The target is a protein from a Planctomycetia bacterium that contains a peptidase M15C domain.

Target sequence: MPLYSETSKRRLYECHVDLQKIFFEVIKYYDCMILVGERNEEEQRIAFENDYSKKKYPESKHNIKPSLATDAVPWFKDVPHIRWDDMKKFYEFGGFVQAIAKTLGIEIIWGGNWDRDQELDDQKFYDLAHFELA

Starting minibinder, 92 residues: NLLKKFDLNEEELSFFEKMEKMVSTPIGKHILGLIIMMFGDGESVLEKIIKVIKDNMDKFKSLDPNDPKDVIKFMQILTELLLEEEGSEFIQ

Modelled complex:
């Protein structure tokens, strides 16, 4: 049974309790890393200035305390631990997280539902890792 | 820009121009954004990324910024190098 690293736990504890419930259930069956919980004003400014986010502080759900959003990716025990080219795995993970949320009665939006383009060089990678409360 | 802080010679400058093209692609921007958020503490993470790339240029030399697979490979190598540097608190 997979376990979160200290960094992933810290980030998940920055999130709304409903996101915590979802992702603490997910980890029992599906190894993943929590990349982002809260994003403070400086972090959001950097994200906006470098075109990683189209939102200015405090427009992102990551800017709310506790965070109404989290970014998470599949984690592999073998190197490479994060496989940016494994699109099938990202969609599988997104589907699994949504199924867990539904069994818990928690409504979420997954970034992968915003765009159906499946190309590897597509800007949608950021969207594929993004989960937020509806 | 931030590269001026690193006292780069001509070969290193040419190499970083190539790397800048990779991170300016749509997929490059998005993955780099996630990497910065994963390892970030403000502007210090960008300096760390540049240092890691500079110290490991041999691992990136063959990559073609016009090939989307090589942009992803660049990000893959960078991610793993940063995970090694940050140590056990990140490894699951």

The site includes the target's N-terminal residues, the strand around M33 and L35, a loop from W75 to D85, and the region around F125 and Y126. The binder meets it mainly with its second helix, fourth helix and C-terminal tail. All structures and binding effects here are computed predictions, not measurements.

Each trial alters the current lead, the best design so far. Mutated residues are always the binder's, and the partners they contact are the target's.

## Trial 1: The tail

Problem: F90 rests on T7 and M33, while Q92 touches Y4, S5, M33 and W75 and hydrogen-bonds to S8, D31 and C32. F90L with Q92N would impair predicted recognition. True?

Solution: Not true; it stays about steady, and the lead is unchanged. L90 keeps the same partners, and the shorter amide of N92 still reaches D31 and the C32 backbone, which may be enough.

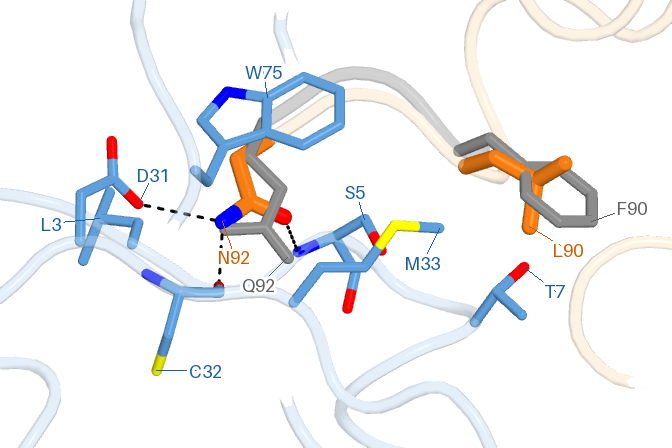
Q92N and F90L near target T7, D31, M33 and W75, with old side chains gray, new ones orange and target residues blue. Only one of the repeated predictions is pictured each time, with dashes for its possible hydrogen bonds; only those that persist from model to model count as bonds in the text.

## Trial 2: Positions 38 and 80

Problem: M38 nestles among M33, L35, I82 and W84, and E80 lies along V79, P80 and H81. Would you keep M38K with E80L, or drop it?

Solution: Drop it; predicted binding suffers badly, and no reliable pose emerges. Burying lysine's charge among hydrophobic residues is a likely cause, though E80L may contribute.

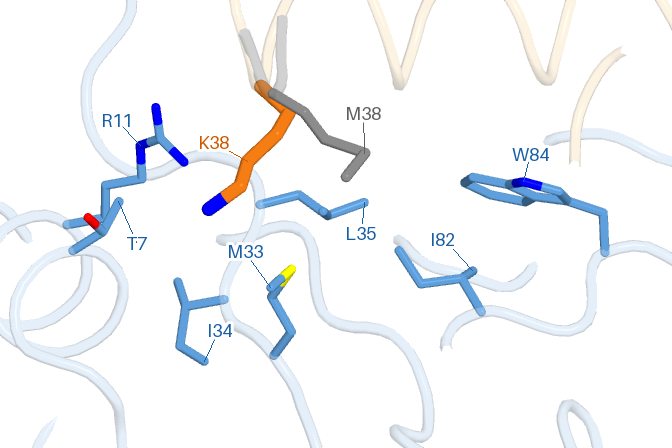
M38K beside target M33, L35, I82 and W84.

## Trial 3: Positions 30 and 80

Problem: H30 touches Y126 and hydrogen-bonds to the Q123 backbone, while E80 bonds to the H81 backbone. Is H30S with E80D enhancing, neutral or detrimental for predicted affinity?

Solution: Enhancing, and this becomes the lead. S30 bonds to the backbones of Q123 and F125, and D80 keeps the H81 bond. A small hydroxyl may fit this backbone better than a ring, but neither mutation is tested alone.

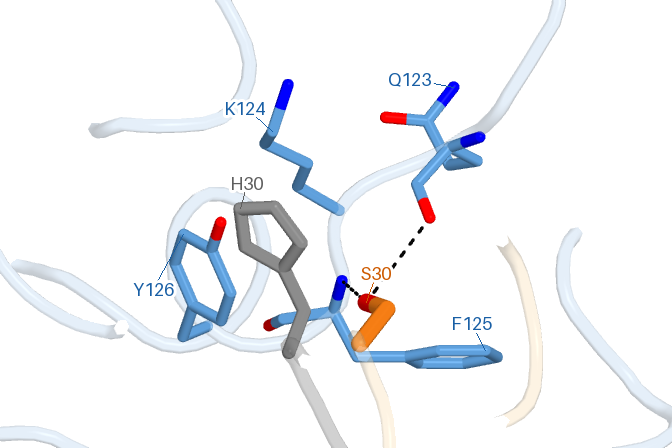
H30S beside target Q123, K124, F125 and Y126.

## Trial 4: Two isoleucines

Problem: I36 leans on Y52, and I91 on W75. A colleague expects I36M with I91M to bind more poorly. Do the predictions agree?

Solution: No, predicted binding is comparable, and the lead stays. Both methionines keep their aromatic partners, and M91 also reaches H81, so either hydrophobic shape seems to serve.

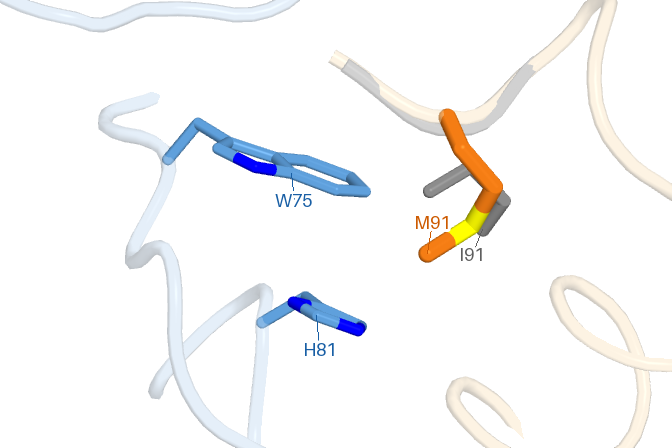
I91M beside target W75 and H81.

## Trial 5: Positions 30 and 92

Problem: S30 bonds to the Q123 and F125 backbones, and Q92 to S8, D31 and C32. Is the binder with S30K and Q92N predicted to be weaker or stronger?

Solution: Weaker, so it is set aside. K30 touches F125 but loses serine's hydrogen bonds. N92 makes the same contacts as in trial 1, where it was tolerated, so suspicion falls on the lysine.

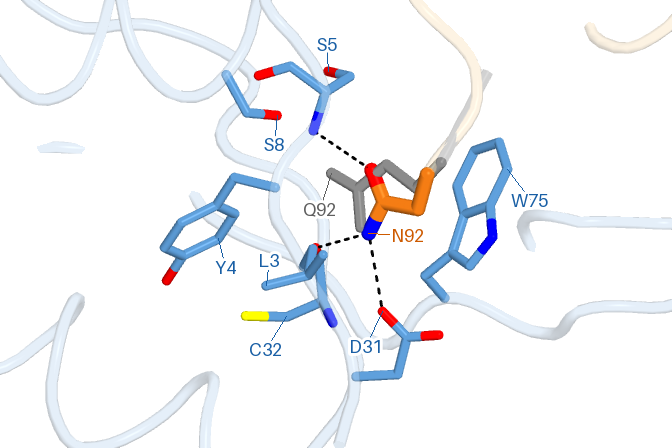
Q92N among target S5, D31, C32 and W75.

## Trial 6: Both helices and the tail

Problem: S30 bonds to the target's backbone, L83 lies against W75 and H81, and the backbone of E89 bonds to S5 and T7. If we introduce S30A, L83D and E89R, does predicted binding go down?

Solution: Yes, steeply; the complex cannot be modelled with confidence, and the variant is discarded. Alanine lacks the hydroxyl, and aspartate brings charge to an aromatic surface. Either could hurt, as could the charge reversal at 89.

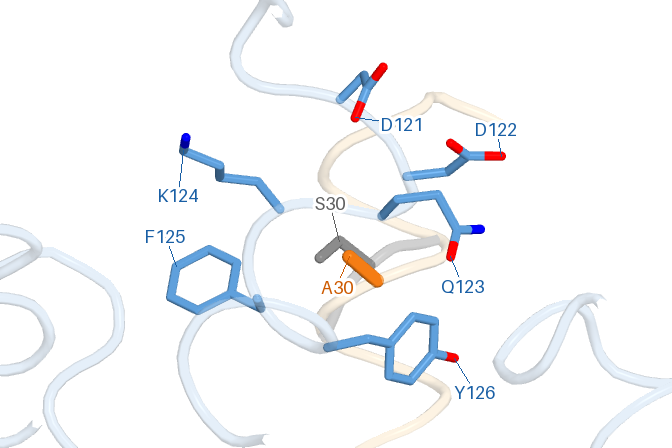
S30A beside target residues D121 to Y126.

## Trial 7: Three larger side chains

Problem: G33 grazes Y52, D80 meets V79, P80 and H81, and Q92 bonds to S8, D31 and C32. Combining G33Y, D80R and Q92R would impair predicted recognition. True?

Solution: Not true; it barely moves, and the lead stands. Y33 bonds to R39 and touches Y52 and Y126, R92 forms a salt bridge with D31, and R80 retains only V79. Gains and losses may cancel.

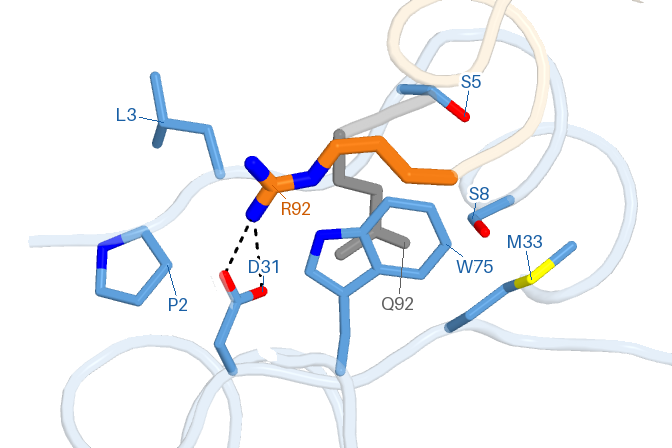
Q92R near target S5, S8, D31 and W75.

## Trial 8: Position 34 and the tail

Problem: L34 sits among L35, W84, F125, Y126 and A129, while E89 and Q92 hydrogen-bond near the target's N-terminus. Keep or drop L34Y with E89N and Q92L?

Solution: Drop it; predicted binding suffers. N89 preserves the backbone bonds, but L92 loses glutamine's hydrogen bonds, and Y34 gives up F125 while reaching D71. A crowded pocket or a loosened tail could be responsible.

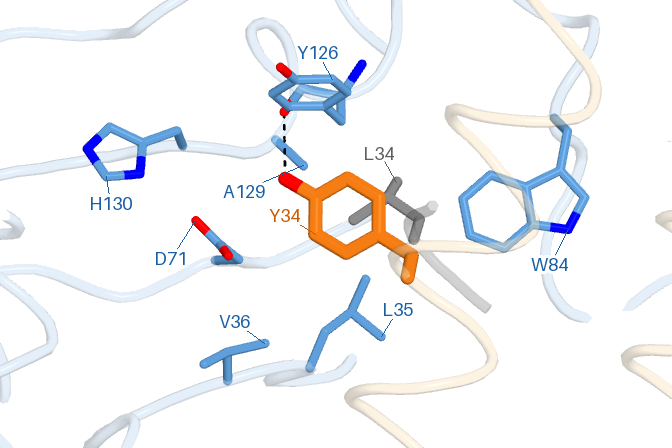
L34Y among target L35, D71, W84, Y126 and A129.

## Trial 9: Two loop residues

Problem: G42 lies at the fringe near I46, and the E89 backbone bonds to S5 and T7. How would you classify the predicted effect of G42R with E89Q?

Solution: Neutral, leaving the lead in place. R42 touches I46 and bonds to N50, while Q89 holds only T7. The added contacts at the rim may simply offset losses elsewhere.

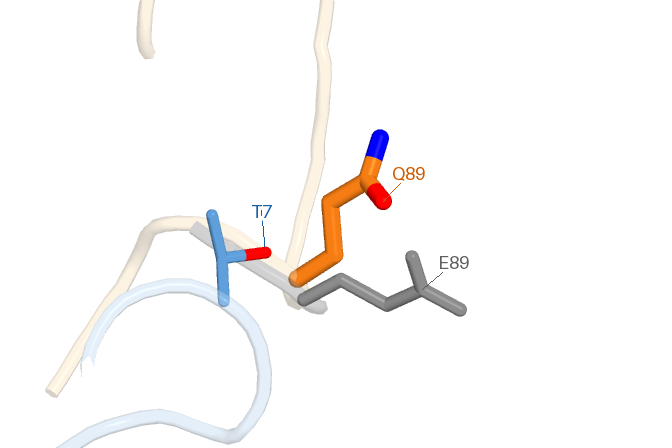
E89Q beside target T7.

## Trial 10: Positions 68 and 92

Problem: P68, in the fourth helix, has no lasting target contact, and Q92 bonds to S8, D31 and C32. Is a colleague right to expect poorer binding from P68E with Q92N?

Solution: No, it is predicted to bind more strongly and becomes the lead. N92 touches Y4 and W75 and bonds to S5, D31 and C32, while E68 stays clear of the target. Q92N brought no gain in its earlier pairings, so replacing proline may help the helix, but the contacts do not settle this.

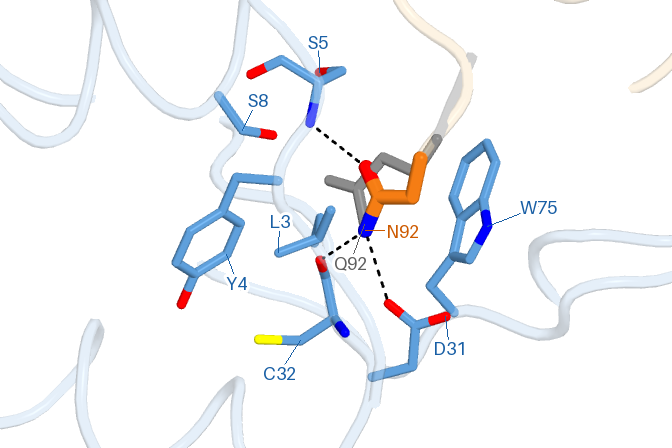
Q92N among target Y4, S5, D31, C32 and W75.

## Trial 11: Three tail positions

Problem: E89 holds S5 and T7, F90 covers T7 and M33, and N92 bonds to S5, D31 and C32. With E89T, F90H and N92Y, is modelled binding weaker or stronger?

Solution: Weaker, so the lead remains. H90 meets M33 and W75, but neither T89 nor Y92 keeps a stable contact. Losing the tail's hydrogen bonds probably explains the decline.

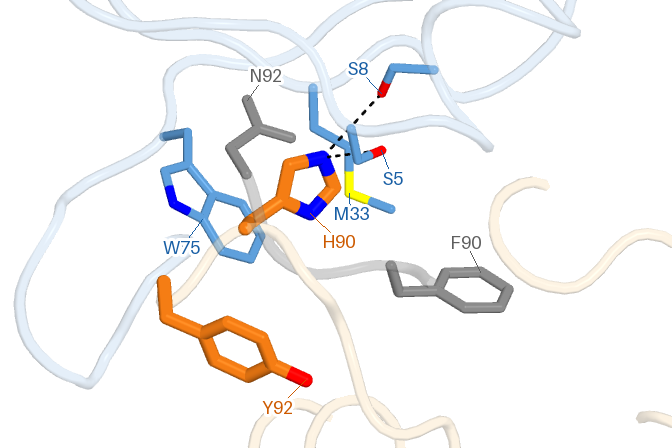
N92Y and F90H near target S5, S8, M33 and W75, with the old binder laid onto the new pose.

## Trial 12: Positions 34 and 79

Problem: L34 fills the hydrophobic pocket by W84 and Y126, and T79 hydrogen-bonds to W84. Does introducing L34G and T79K lower predicted binding?

Solution: Yes, sharply, leaving no trustworthy pose and no reason to change leads. Glycine would empty the pocket and could destabilize the helix, while lysine may be too long to replace threonine beside W84.

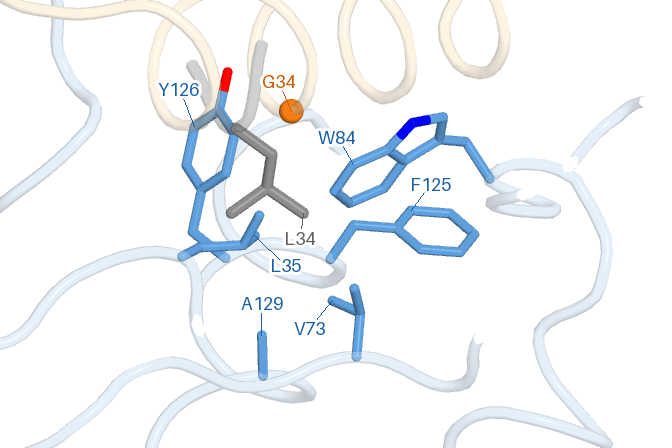
L34G amid target L35, W84, F125, Y126 and A129.

## Trial 13: Positions 27 and 83

Problem: I27 touches F125, and L83 rests against W75 and H81. I27M with L83N would impair predicted recognition. True?

Solution: True, and severely, so it is rejected. M27 keeps F125 and adds M87, but N83 leaves W75 and only brushes H81. As in trial 6, a polar replacement for L83 accompanies a large loss, suggesting that its hydrophobic contact matters.

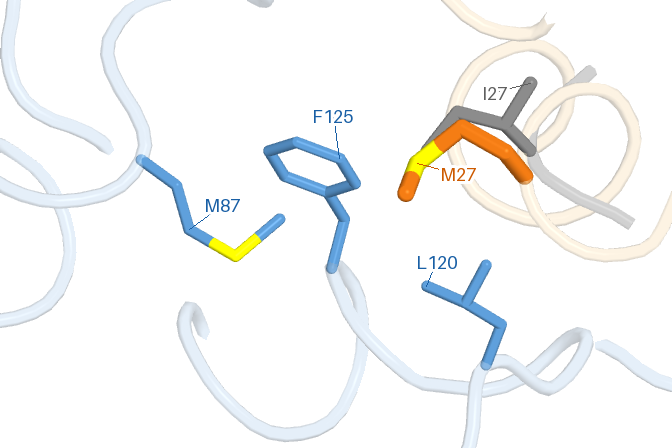
I27M near target M87, L120 and F125.

## Trial 14: Positions 27, 80 and 89

Problem: I27 contacts F125, D80 contacts P80, and E89 bonds to S5 and T7. Would you keep the variant with I27R, D80E and E89L?

Solution: Drop it; modelled binding falls. R27 and E80 gain bonds to the D121 and H81 backbones, but L89 holds only T7, and the binder's N92 loses its hydrogen bonds. The disturbed tail may outweigh the gains.

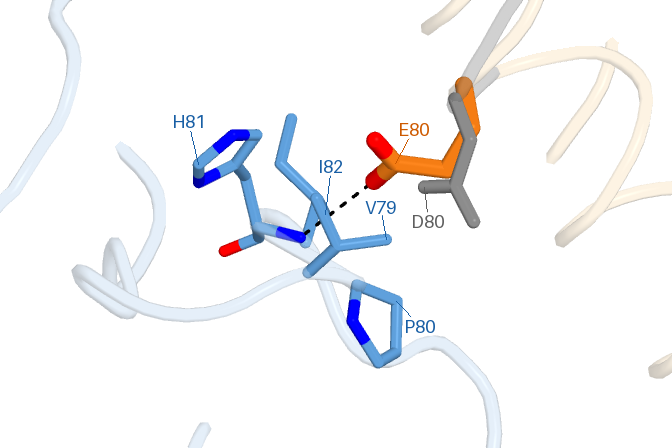
D80E beside target V79, P80, H81 and I82.

## Trial 15: Positions 4, 37 and 44

Problem: M37 touches V36 and Y52, while K4 and S44 lie in loops with no regular target partner. Are K4S, M37N and S44K together enhancing, neutral or detrimental for predicted affinity?

Solution: Enhancing, and all three enter the lead. N37 keeps V36 and hydrogen-bonds to D71, plausibly giving that carboxylate a partner methionine could not provide. S4 and K44 make no contacts, though indirect effects remain possible.

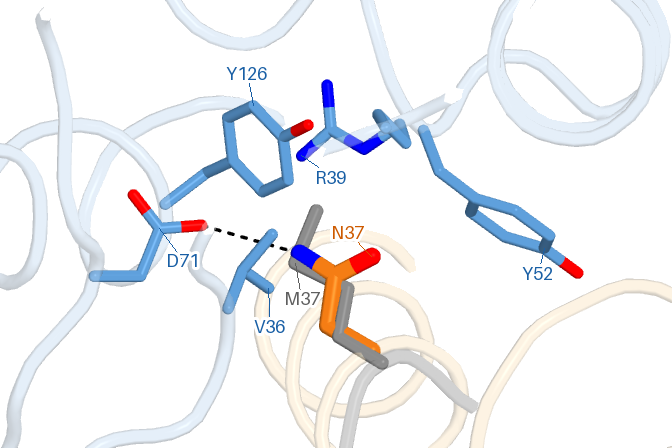
M37N near target V36, Y52 and D71.

## Trial 16: Two tyrosines

Problem: Q76 touches P80 and bonds to the I82 and W84 backbones, and I91 touches W75. A colleague expects Q76Y with I91Y to bind more poorly. Your opinion?

Solution: The predictions back your colleague by a wide margin, so the lead stays. Y76 loses the I82 bond but adds R83 and D85, and Y91 adds H81. These contacts do not explain so large a loss; the rings may strain the fit.

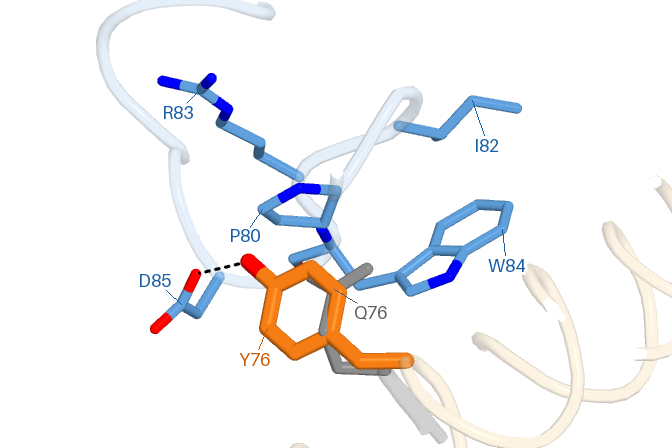
Q76Y beside target P80, I82, R83, W84 and D85.

## Trial 17: The second helix

Problem: L34 contacts L35, W84, F125, Y126 and A129, and N37 bonds to D71. With L34I and N37L, is predicted binding weaker or stronger?

Solution: Weaker, and the variant is left behind. I34 no longer reaches L35 or A129, and L37 cannot bond to D71. Both pocket shape and polar pairing probably count.

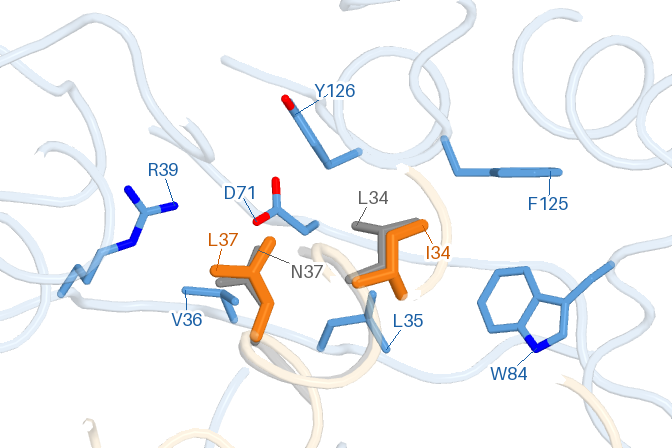
L34I and N37L near target L35, V36, D71, W84 and Y126.

## Trial 18: Positions 67 and 90

Problem: D67 has no persistent target contact, and F90 rests on T7 and M33. If we introduce D67N and F90L, does predicted binding go down?

Solution: No, it holds steady, and so does the lead. N67 stays out of contact and L90 keeps both partners, so an aromatic ring seems unnecessary at 90.

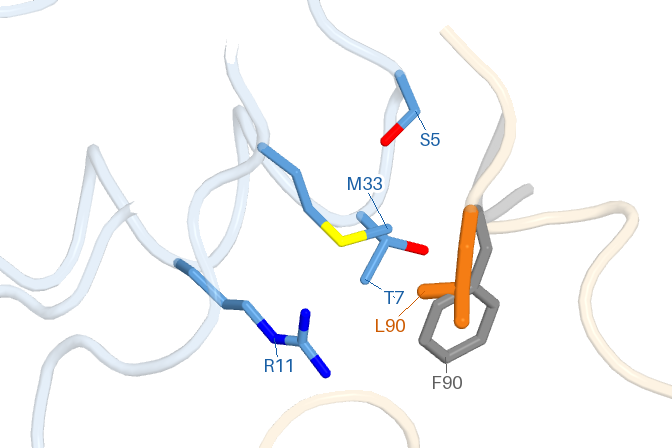
F90L near target T7 and M33.

## Trial 19: Positions 27 and 50

Problem: I27 touches F125, while I50, in the third helix, has no consistent target partner. I27L with I50L would impair predicted recognition. True?

Solution: Not true; it stays about level, and the lead is retained. L27 still meets F125 and L50 remains off the interface, as might be expected for such similar side chains.

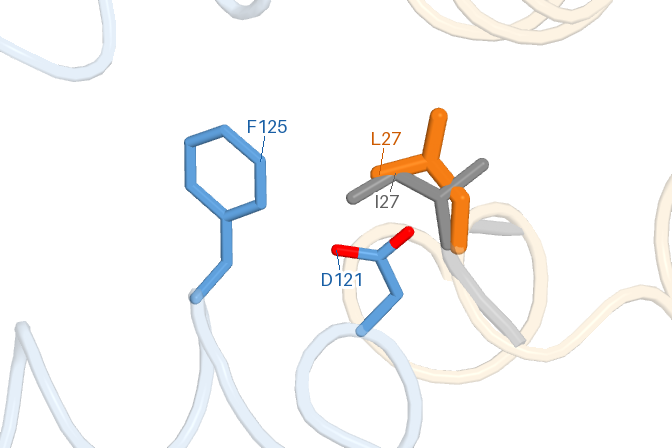
I27L near target D121 and F125.

## What the target wants

The best design comes from trial 15 and carries K4S, H30S, M37N, S44K, P68E, E80D and Q92N. Its interface is modelled with confidence, and it is predicted to bind far better than the starting design.

Final sequence: NLLSKFDLNEEELSFFEKMEKMVSTPIGKSILGLIINMFGDGEKVLEKIIKVIKDNMDKFKSLDPNDEKDVIKFMQILTDLLLEEEGSEFIN

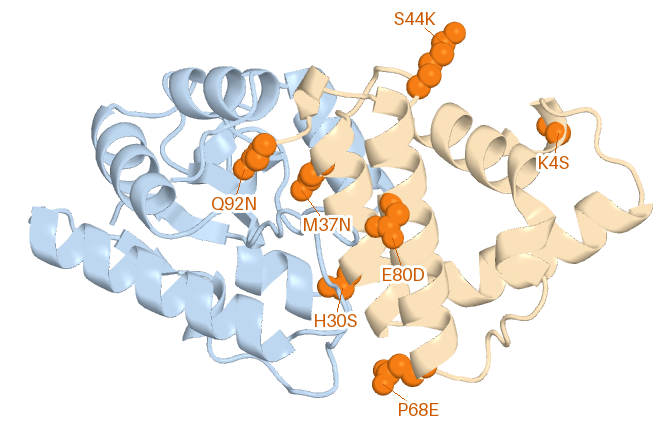
The final complex, with the target pale blue, the binder pale orange and side chains that differ from the start as orange spheres.

Because mutations came in groups, each position's role is an inference. The predictions favor a hydrophobic center, with binder L34 in the pocket by target W84, F125 and Y126, binder M38 against target M33, L35 and I82, and binder L83 against target W75 and H81.

Around it, they favor compact polar side chains on the binder: S30 for the target backbone from K124 to Y126, N37 for D71, and Q76 and T79 for the W84 region. The tail does best when the backbone at 89 pairs with target S5 and T7 and a polar residue at 92 reaches D31. Binder positions 27, 36, 90 and 91 accept some similar hydrophobic replacements.

The predictions argue against charged or polar residues at 38 and 83, reshaping L34, removing the hydroxyl at 30, bulky rings at 76 and 91 together, and leucine or tyrosine at 92.